# Side-chain replacements in a minibinder against Thoeris ThsB

The target was the Thoeris protein ThsB TIR-like domain-containing protein from Candidatus Coatesbacteria.

Target sequence: MAQKIYKIFISHAFYYDDSHDRIVEMLNKAPDFSWMNYSVCVHDPLEEPEDELEYAIRKQISCVDLVIVLCEMYDTHKKWIRKEIDIASEMGKPIICIYPRYIKKVTDEVRDVAKDVVDWDTDSIVEAIRKYAL

Starting binder, 68 residues: MSEQERLLREVVEEAVRRVLFYRREKGADEEDAEYIVFRVARSAKYFYGIDPRELRRRYRRAMAELAQ

Backbone model:
């Protein structure tokens, strides 16, 4: 029986924080769950230049079944996180958000576009992915 | 020199070239530059296992040297 492979874009994390890598590890360890990380340009950075930046982001998001936003990474003053969210919304891609690990706080902007806001818990995240992914 | 060190150097040079291009051609600011480097680092980790923090440190050193 073929298992669905969920194509997921995880909104970029600040480069000082390993939260993206922790989510990737949690999803990789989830039982009976197959996914592909579309947050990574599948183009070798040394073989040829990436496309124009916004166009490249649109191509990545156009392929995915769901977008994950890390609420602790969201910064209303950060241009590119907002742009990733806006592109996903424009394309009708479902967005789920994950609460910060130590405080249940999410901005109104994220809450208004997210299908669900879930706890930092593998089962909760996978359940939301299965429920909302295209 | 290790293959990892060689690849890190090459990826850093690519990140620098991309940032300089965007500054010249698109008027990219520092936030744009950080995002460009973040994307290069994520891909380099995926393709080559390069540590994004080390890539970012090397990138900052290279940019500082170019500025004087």
């Amino acid at each position: 029986m073929a298992q669905k492979i969920y194509k997921i874009f995880i909104s970029h994390a600040f480069y000082y924080d390993d939260s993206h890598d922790r989510i990737v590890e949690m999803l990789n360890k989830a039982p009976d769950f197959s996914w592909m990380n579309y947050s990574v340009c599948v183009h070798d950075p040394l073989e040829e230049p990436e496309d124009e930046l916004e166009y490249a982001i649109r191509k990545q998001i156009s392929c995915v079944d769901l977008v994950i936003v890390l609420c602790e990474m969201y910064d209303t003053h950060k241009k590119w996180i907002r742009k990733e969210i806006d592109i996903a919304s424009e394309m009708g891609k479902p967005i789920i958000c994950i609460y910060p690990r130590y405080i249940k706080k999410v901005t109104d902007e994220v809450r208004d576009v997210a299908k669900d806001v879930v706890d930092w818990d593998t089962d909760s995240i996978v359940e939301a992915i299965r429920k909302y992914a295209l | 020199m290790s293959e990892q060190e060689r690849l890190l150097r090459e990826v850093v040079e690519e990140a620098v070239r991309r940032v300089l291009f965007y500054r010249r051609e698109k008027g990219a600011d520092e936030e744009d530059a950080e995002y460009i480097v973040f994307r290069v680092a994520r891909s380099a980790k995926y393709f080559y296992g390069i540590d994004p923090r080390e890539l970012r440190r090397r990138y900052r050193r290279a940019m500082a040297e170019l500025a004087q």

All structures and outcomes below come from computed interfaces, and no affinity was measured.

## Trial 1: K26F/Y35I/F47R

In this trial, K26F/Y35I/F47R rendered the binder far less sticky in prediction than the starting design, which remained the baseline. On the binder's second helix, Tyr35 had packed against target His12, Leu53, Ile57 and Trp80 and hydrogen-bonded to Glu84, while Phe47 had covered the target loop from Val42 to Pro45. Lys26, on the first helix, had only grazed target Glu52. The variant could not be placed reliably, leaving each replacement's role unknown.

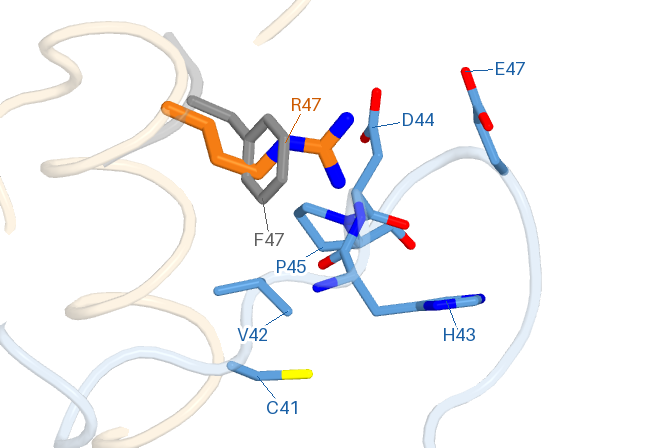
F47R, laid onto the baseline pose, is shown beside target Val42 to Pro45, with the old side chain gray, the new one orange and target residues blue. Dashes in these pictures mark polar contacts in a single prediction; the discussion ignores those that don't recur across predictions.

## Trial 2: Y22A/E31G/D32F

Applied to the baseline, Y22A/E31G/D32F was predicted to be highly detrimental to binding, and no credible complex emerged. Binder Tyr22 had packed against target Leu53 and hydrogen-bonded to its backbone. Binder Glu31 had bonded to the backbone of target Lys79, and Asp32 to that lysine's charged side chain and to Trp80. None of the new side chains could form such bonds, a likely reason for the loss.

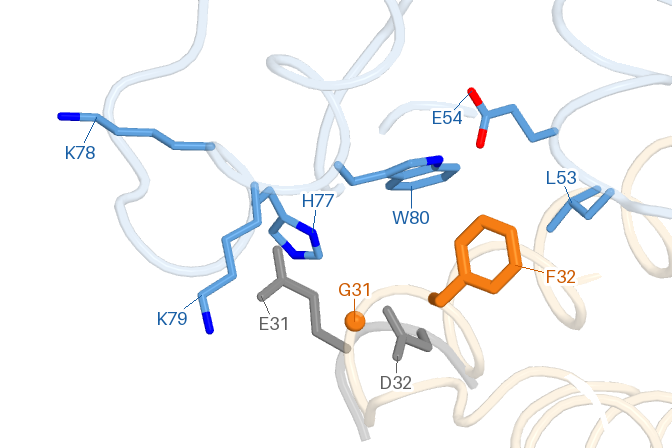
E31G and D32F are shown near target Leu53, Lys79 and Trp80.

## Trial 3: R18N/E31H/Y46E

The binder was modified through R18N/E31H/Y46E, and its predicted affinity fell. On the first helix, the short, neutral Asn18 lost the salt bridge from Arg18 to target Glu50. Binder His31 merely brushed target Trp80, and nearby Asp29 lost its salt bridge to target Lys79. Binder Glu46 still packed against target Val40, so the lost polar contacts seemed the likelier cause.

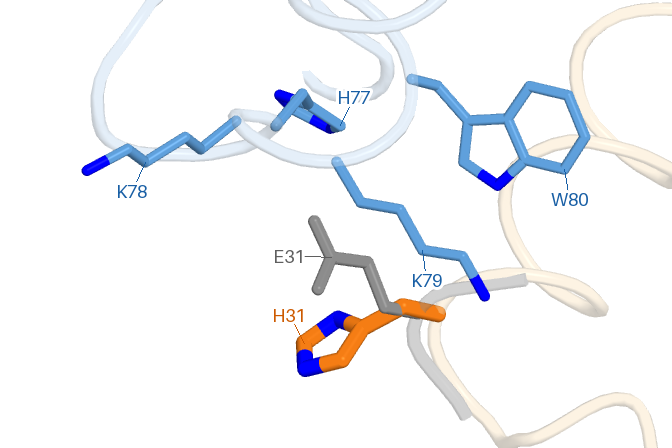
E31H is shown beside target Lys78, Lys79 and Trp80.

## Trial 4: R18M/E31L/R39H/R56L

R18M/E31L/R39H/R56L made the binder much less sticky in the model, with no dependable pose. Binder Arg18 and Arg39 had both paired with target Glu50, and Arg39 had also hydrogen-bonded to Gln60. On the third helix, Arg56 had rested against target Tyr15 and Tyr16. Removing these charges, along with the binder carboxylate beside target Lys79, probably cost too much polar complementarity.

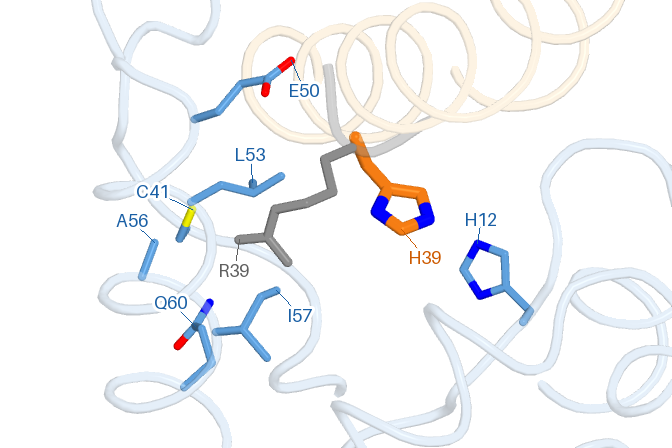
R39H is shown among target Glu50, Leu53 and Gln60.

## Trial 5: E34P/Y35H/A44S

E34P/Y35H/A44S was predicted to be severely detrimental, and the binder's position became uncertain. Binder Glu34 and Ala44 had made only glancing contacts, with target Tyr15 and Pro45. Proline, however, lacks a backbone NH and may have distorted the second helix. Next to it, the more polar His35 may have suited target Leu53, Ile57 and Trp80 poorly.

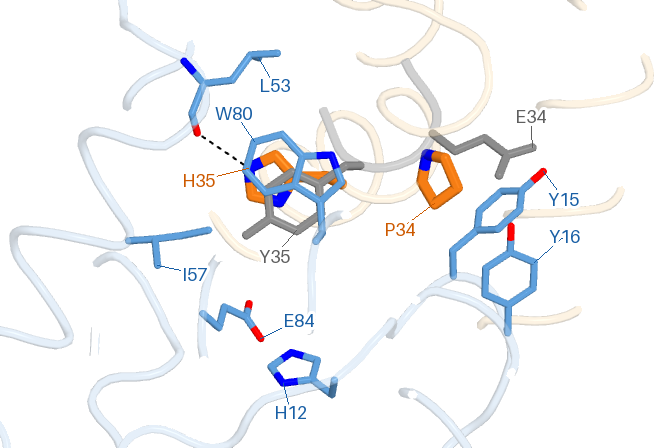
Y35H and E34P are shown near target His12, Tyr15, Trp80 and Glu84.

## Trial 6: L7F/R18M/R39L/R60H

With L7F/R18M/R39L/R60H, computed affinity declined. Binder Met18 still lay against target Glu50 and Leu39 packed against target Ile57, but both salt bridges to Glu50 and the hydrogen bond to Gln60 disappeared. Binder Lys45 also lost its pairing with target Asp21. The replacements at binder positions 7 and 60 stayed peripheral, suggesting that hydrophobic packing had not repaid the lost polar bonds.

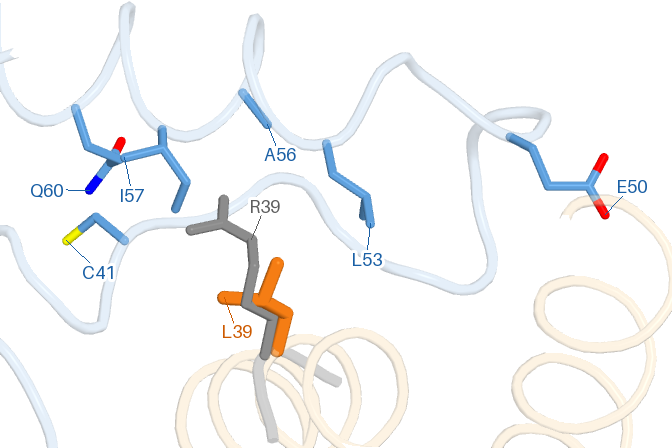
R39L is shown with target Glu50, Ile57 and Gln60.

## Trial 7: E10D/E34G/A44D

In this trial, E10D/E34G/A44D left the binder far less sticky in prediction and without a trustworthy pose. On the first helix, Asp10 shortened a side chain that had packed against target Leu46. Gly34 may have loosened the second helix, and Asp44 put a negative charge where alanine had grazed target Pro45, in an already acidic loop.

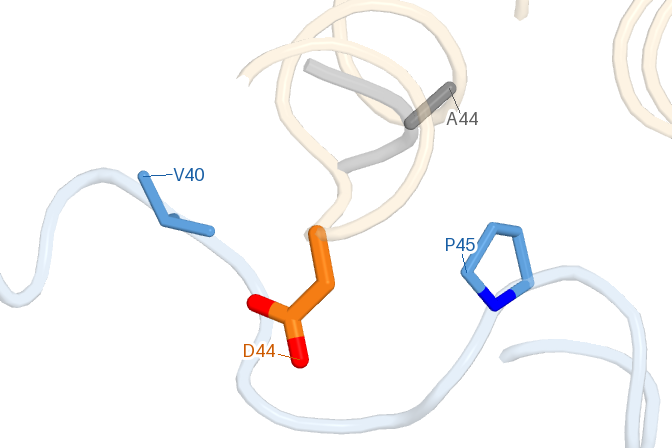
A44D, laid onto the baseline pose, is shown near target Val40 and Pro45.

## Trial 8: E34K/F38W/R39E/Y46H

Applied to the baseline, E34K/F38W/R39E/Y46H was predicted to harm binding greatly, and no reliable complex formed. Charge reversal at binder position 39 could have turned attraction to target Glu50 into repulsion. The trial also reversed the charge at binder position 34, enlarged the ring that had met target His12 and shrank the one on target Val40.

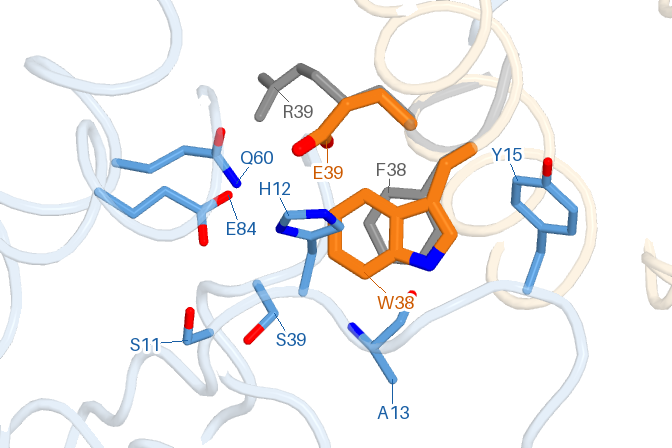
R39E and F38W, laid onto the baseline pose, are shown near target His12, Gln60 and Glu84.

## Trial 9: E14A/F21R/Y35I/F47R

Through E14A/F21R/Y35I/F47R, predicted affinity rose, and the variant became the baseline. Binder Phe21 had made no lasting contact, whereas Arg21 formed salt bridges with target Glu48 and Glu52. Binder Arg47 traded broad packing for a salt bridge to target Asp44, and Ala14 removed a negative charge near the same acidic loop. Binder Ile35 still packed against target His12, Leu53 and Trp80, while Arg18 left target Glu50 for the backbone of Pro45 and Glu47.

Y35I and F47R had also appeared in trial 1, so their effect evidently depended on context. A better charge match with the loop was a plausible source of the gain.

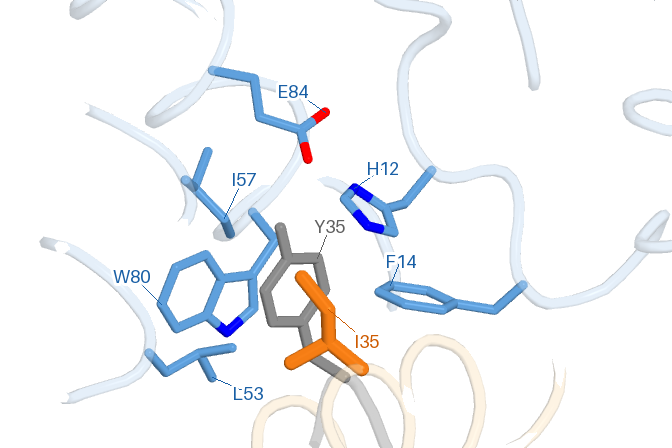
Y35I is shown among target His12, Leu53, Trp80 and Glu84.

## Trial 10: A14R/E31Y/R47L

A14R/E31Y/R47L rendered the binder less sticky in the model. Binder Arg14 gained a hydrogen bond to the backbone of target Leu46, but Leu47 could only pack against target Asp44. Binder Tyr31 lost the glutamate's hydrogen bonds to the backbone of target Lys79 and Trp80. Backbone NH groups near the start of a helix welcome a carboxylate, which may explain why a ring served poorly.

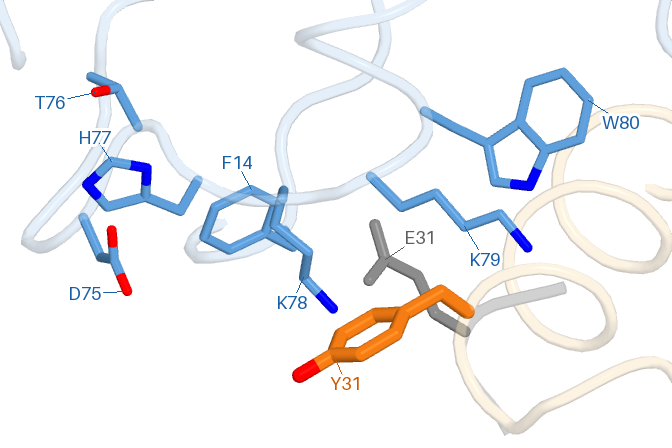
E31Y is shown near target Phe14, Lys79 and Trp80.

## Trial 11: A14D/E31F/I35V

A14D/E31F/I35V was predicted to be strongly detrimental, yielding no convincing pose. Binder Phe31 could not reproduce the hydrogen bonds to target Lys79 and Trp80, and Asp14 returned a negative charge to the vicinity of the target's acidic loop. Binder Val35 also offered less hydrophobic surface to target Leu53 and Trp80. Any of these could have contributed.

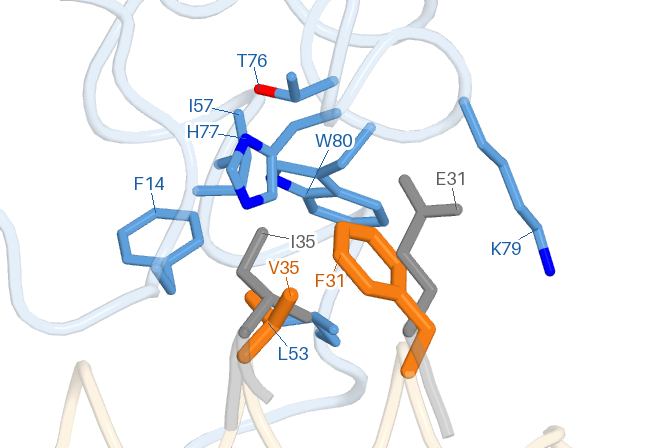
E31F and I35V are shown near target Leu53, Lys79 and Trp80.

## Trial 12: V11K/R39Q/R42G

The baseline was modified through V11K/R39Q/R42G, and its expected affinity dropped. Binder Lys11 exchanged packing on target Pro45 and Leu46 for a salt bridge to Asp44. Binder Gln39 met target Pro45, giving up the arginine's contacts with His12, Leu53 and Gln60, and Gly42 lost contact with target His20. Binder Arg21 also released target Glu48. These losses apparently outweighed the new ion pair.

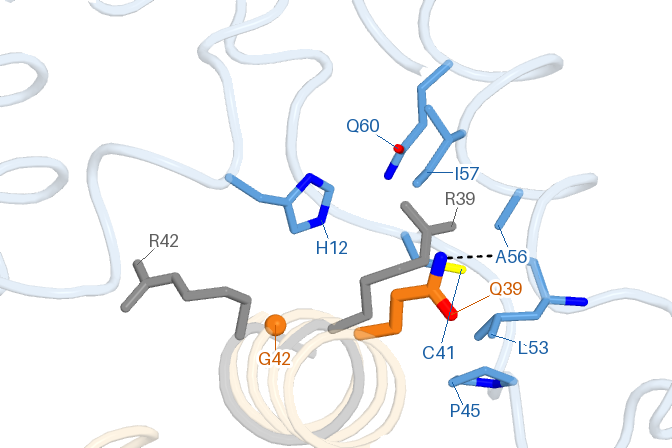
R39Q and R42G are shown near target His12, Pro45 and Gln60.

## Trial 13: F38M/V40I/R47A

In this trial, F38M/V40I/R47A made the binder stickier in prediction, and all three replacements were carried forward. Binder Met38 packed against target His12 and Phe14 as phenylalanine had, and Ile40 remained marginal. Binder Ala47 rested on target Pro45, showing that the salt bridge to Asp44 was dispensable here. Binder Arg42 gained hydrogen bonds to the backbone of target Ile10 and Ser11, and Glu31 reached target Phe14. Flexible methionine may have let the helix settle, although the contacts did not establish a cause.

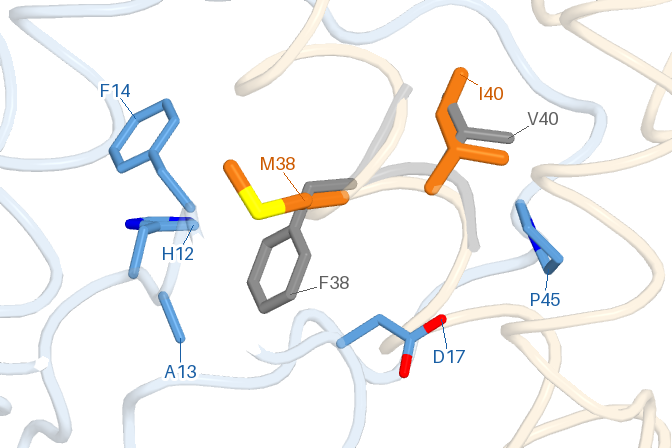
F38M and V40I are shown with target His12, Phe14 and Pro45.

## Trial 14: E10L/K26F/Y48I

Applied to the new baseline, E10L/K26F/Y48I was predicted to be very damaging to binding, and the pose was unresolved. Binder Tyr48 had hydrogen-bonded to target Asp44 while packing against Pro45 and Leu46, a dual role that isoleucine could not fill. Binder Lys26 had by then paired with target Glu52, which phenylalanine could not do, while Glu10 had only skimmed target Leu46.

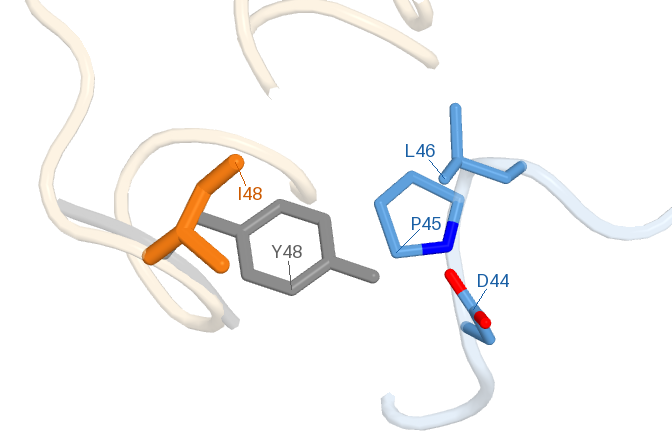
Y48I, laid onto the baseline pose, is shown beside target Asp44, Pro45 and Leu46.

## Trial 15: V11A/K26F/A47R

With V11A/K26F/A47R, computed affinity increased, and this variant became the baseline. Binder Arg47 hydrogen-bonded to the backbone of target Val42 and packed against Asp44. Binder Ala11 largely withdrew from target Leu46, where Ala14 now packed. Binder Phe26 lay against target Glu52, whose salt bridge passed to Arg21, and binder Arg17 paired with target Glu48. The gain may have reflected a closer fit of the first helix to the acidic loop, and it showed that K26F could be accommodated.

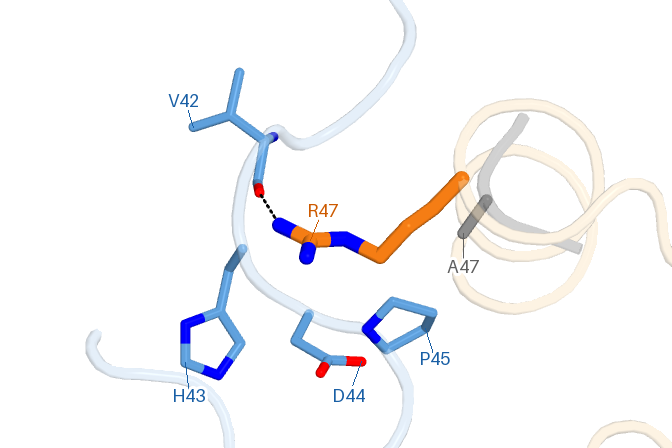
A47R is shown beside target Val42, His43, Asp44 and Pro45.

## Trial 16: E10R/R21Y/R39L/R47Y

E10R/R21Y/R39L/R47Y rendered the binder much less sticky in the model, with no secure placement. It removed the binder arginines that had engaged target Glu48 and Glu52, Gln60, and the Val42 backbone. The new arginine at binder position 10, where glutamate had packed against target Leu46, was presumably ill placed to take over those bonds.

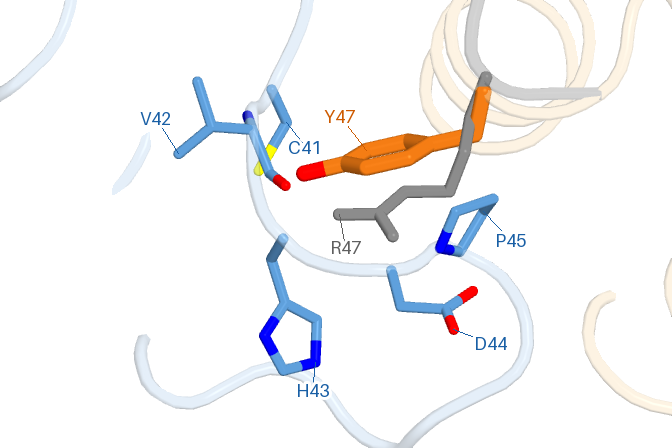
R47Y, laid onto the baseline pose, is shown near target Val42, Asp44 and Pro45.

## Trial 17: E10L/R21Y/I35Y

E10L/R21Y/I35Y was predicted to be detrimental to binding. Binder Leu10 kept the packing on target Leu46, and Tyr35 regained target Ile57 and the hydrogen bond to Glu84 while losing His12. Binder Tyr21, however, scarcely reached target Glu52 and formed neither of the arginine's salt bridges, and Arg17 lost target Glu48. The weakened charge network seemed the likeliest explanation.

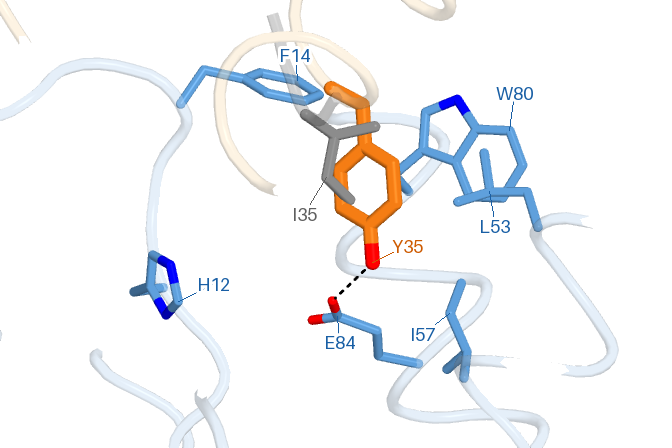
I35Y is shown among target Leu53, Ile57, Trp80 and Glu84.

## Trial 18: A11L/R21W/R39Q

Through A11L/R21W/R39Q, predicted affinity fell sharply, and no reliable pose remained. Binder Trp21 could not form salt bridges with target Glu48 and Glu52, and Gln39 was probably too short to span target His12, Leu53 and Gln60. Binder Leu11 added bulk near target Leu46, with unknown effect.

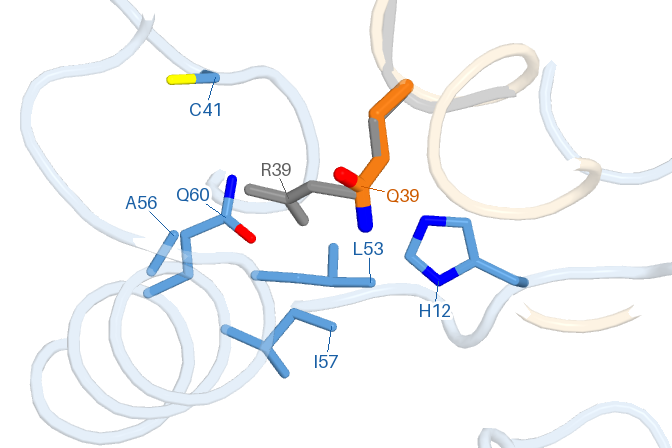
R39Q, laid onto the baseline pose, is shown near target His12, Leu53 and Gln60.

## Trial 19: D32Y/K45G/R47Y

In this trial, D32Y/K45G/R47Y left the binder far less sticky in prediction, and the complex was poorly defined. Binder Asp32 had bonded to target Lys79 and Trp80, Lys45 to target Asp21, and Arg47 to the backbone of target Val42. The replacements probably weakened anchors at both ends of the second helix.

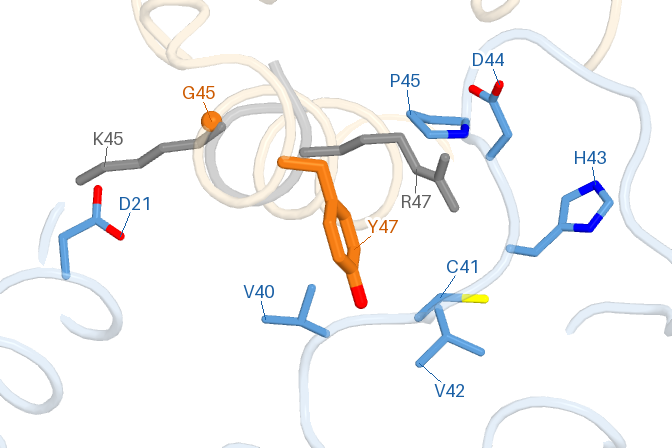
R47Y and K45G, laid onto the baseline pose, are shown near target Asp21, Val42 and Asp44.

## The resulting design

The best design was the trial 15 variant, which carried V11A/E14A/F21R/K26F/Y35I/F38M/V40I/F47R relative to the start. Its interface was modelled with confidence, and its predicted binding was far better than that of the starting design.

Final sequence: MSEQERLLREAVEAAVRRVLRYRREFGADEEDAEIIVMRIARSAKYRYGIDPRELRRRYRRAMAELAQ

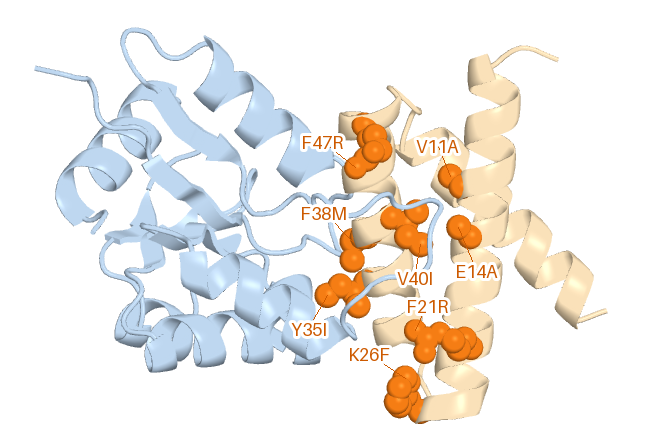
The final complex is shown with the target pale blue, the binder pale orange and the side chains that differ from the start as orange spheres.

## What this target wants from a binder

Because every trial combined replacements, the preferences at single positions remain inferences. The predictions favored arginines at binder positions 17, 18 and 21, facing the side chains and backbone of the target's acidic loop from Pro45 to Glu52. They also favored carboxylates at binder positions 29, 31 and 32, around target Lys79 and Trp80.

Between these charged regions, the predictions favored hydrophobic Ile35 and Met38 of the binder against target His12, Phe14, Leu53 and Trp80, with the long Arg39 reaching target Gln60. Binder Tyr22 on target Leu53, Arg42 near target Ser11 and His20, Lys45 on target Asp21, Tyr46 on target Val40 and Tyr48 on target Asp44 to Leu46 supported this core. Alanine suited binder positions 11 and 14, and position 47 accepted either arginine or alanine.

The predictions disfavored variants that replaced binder Glu31, Asp32 or Arg39, exchanged Arg21 for an aromatic residue, added acidic residues near the target's acidic loop, or put proline or glycine into the second helix.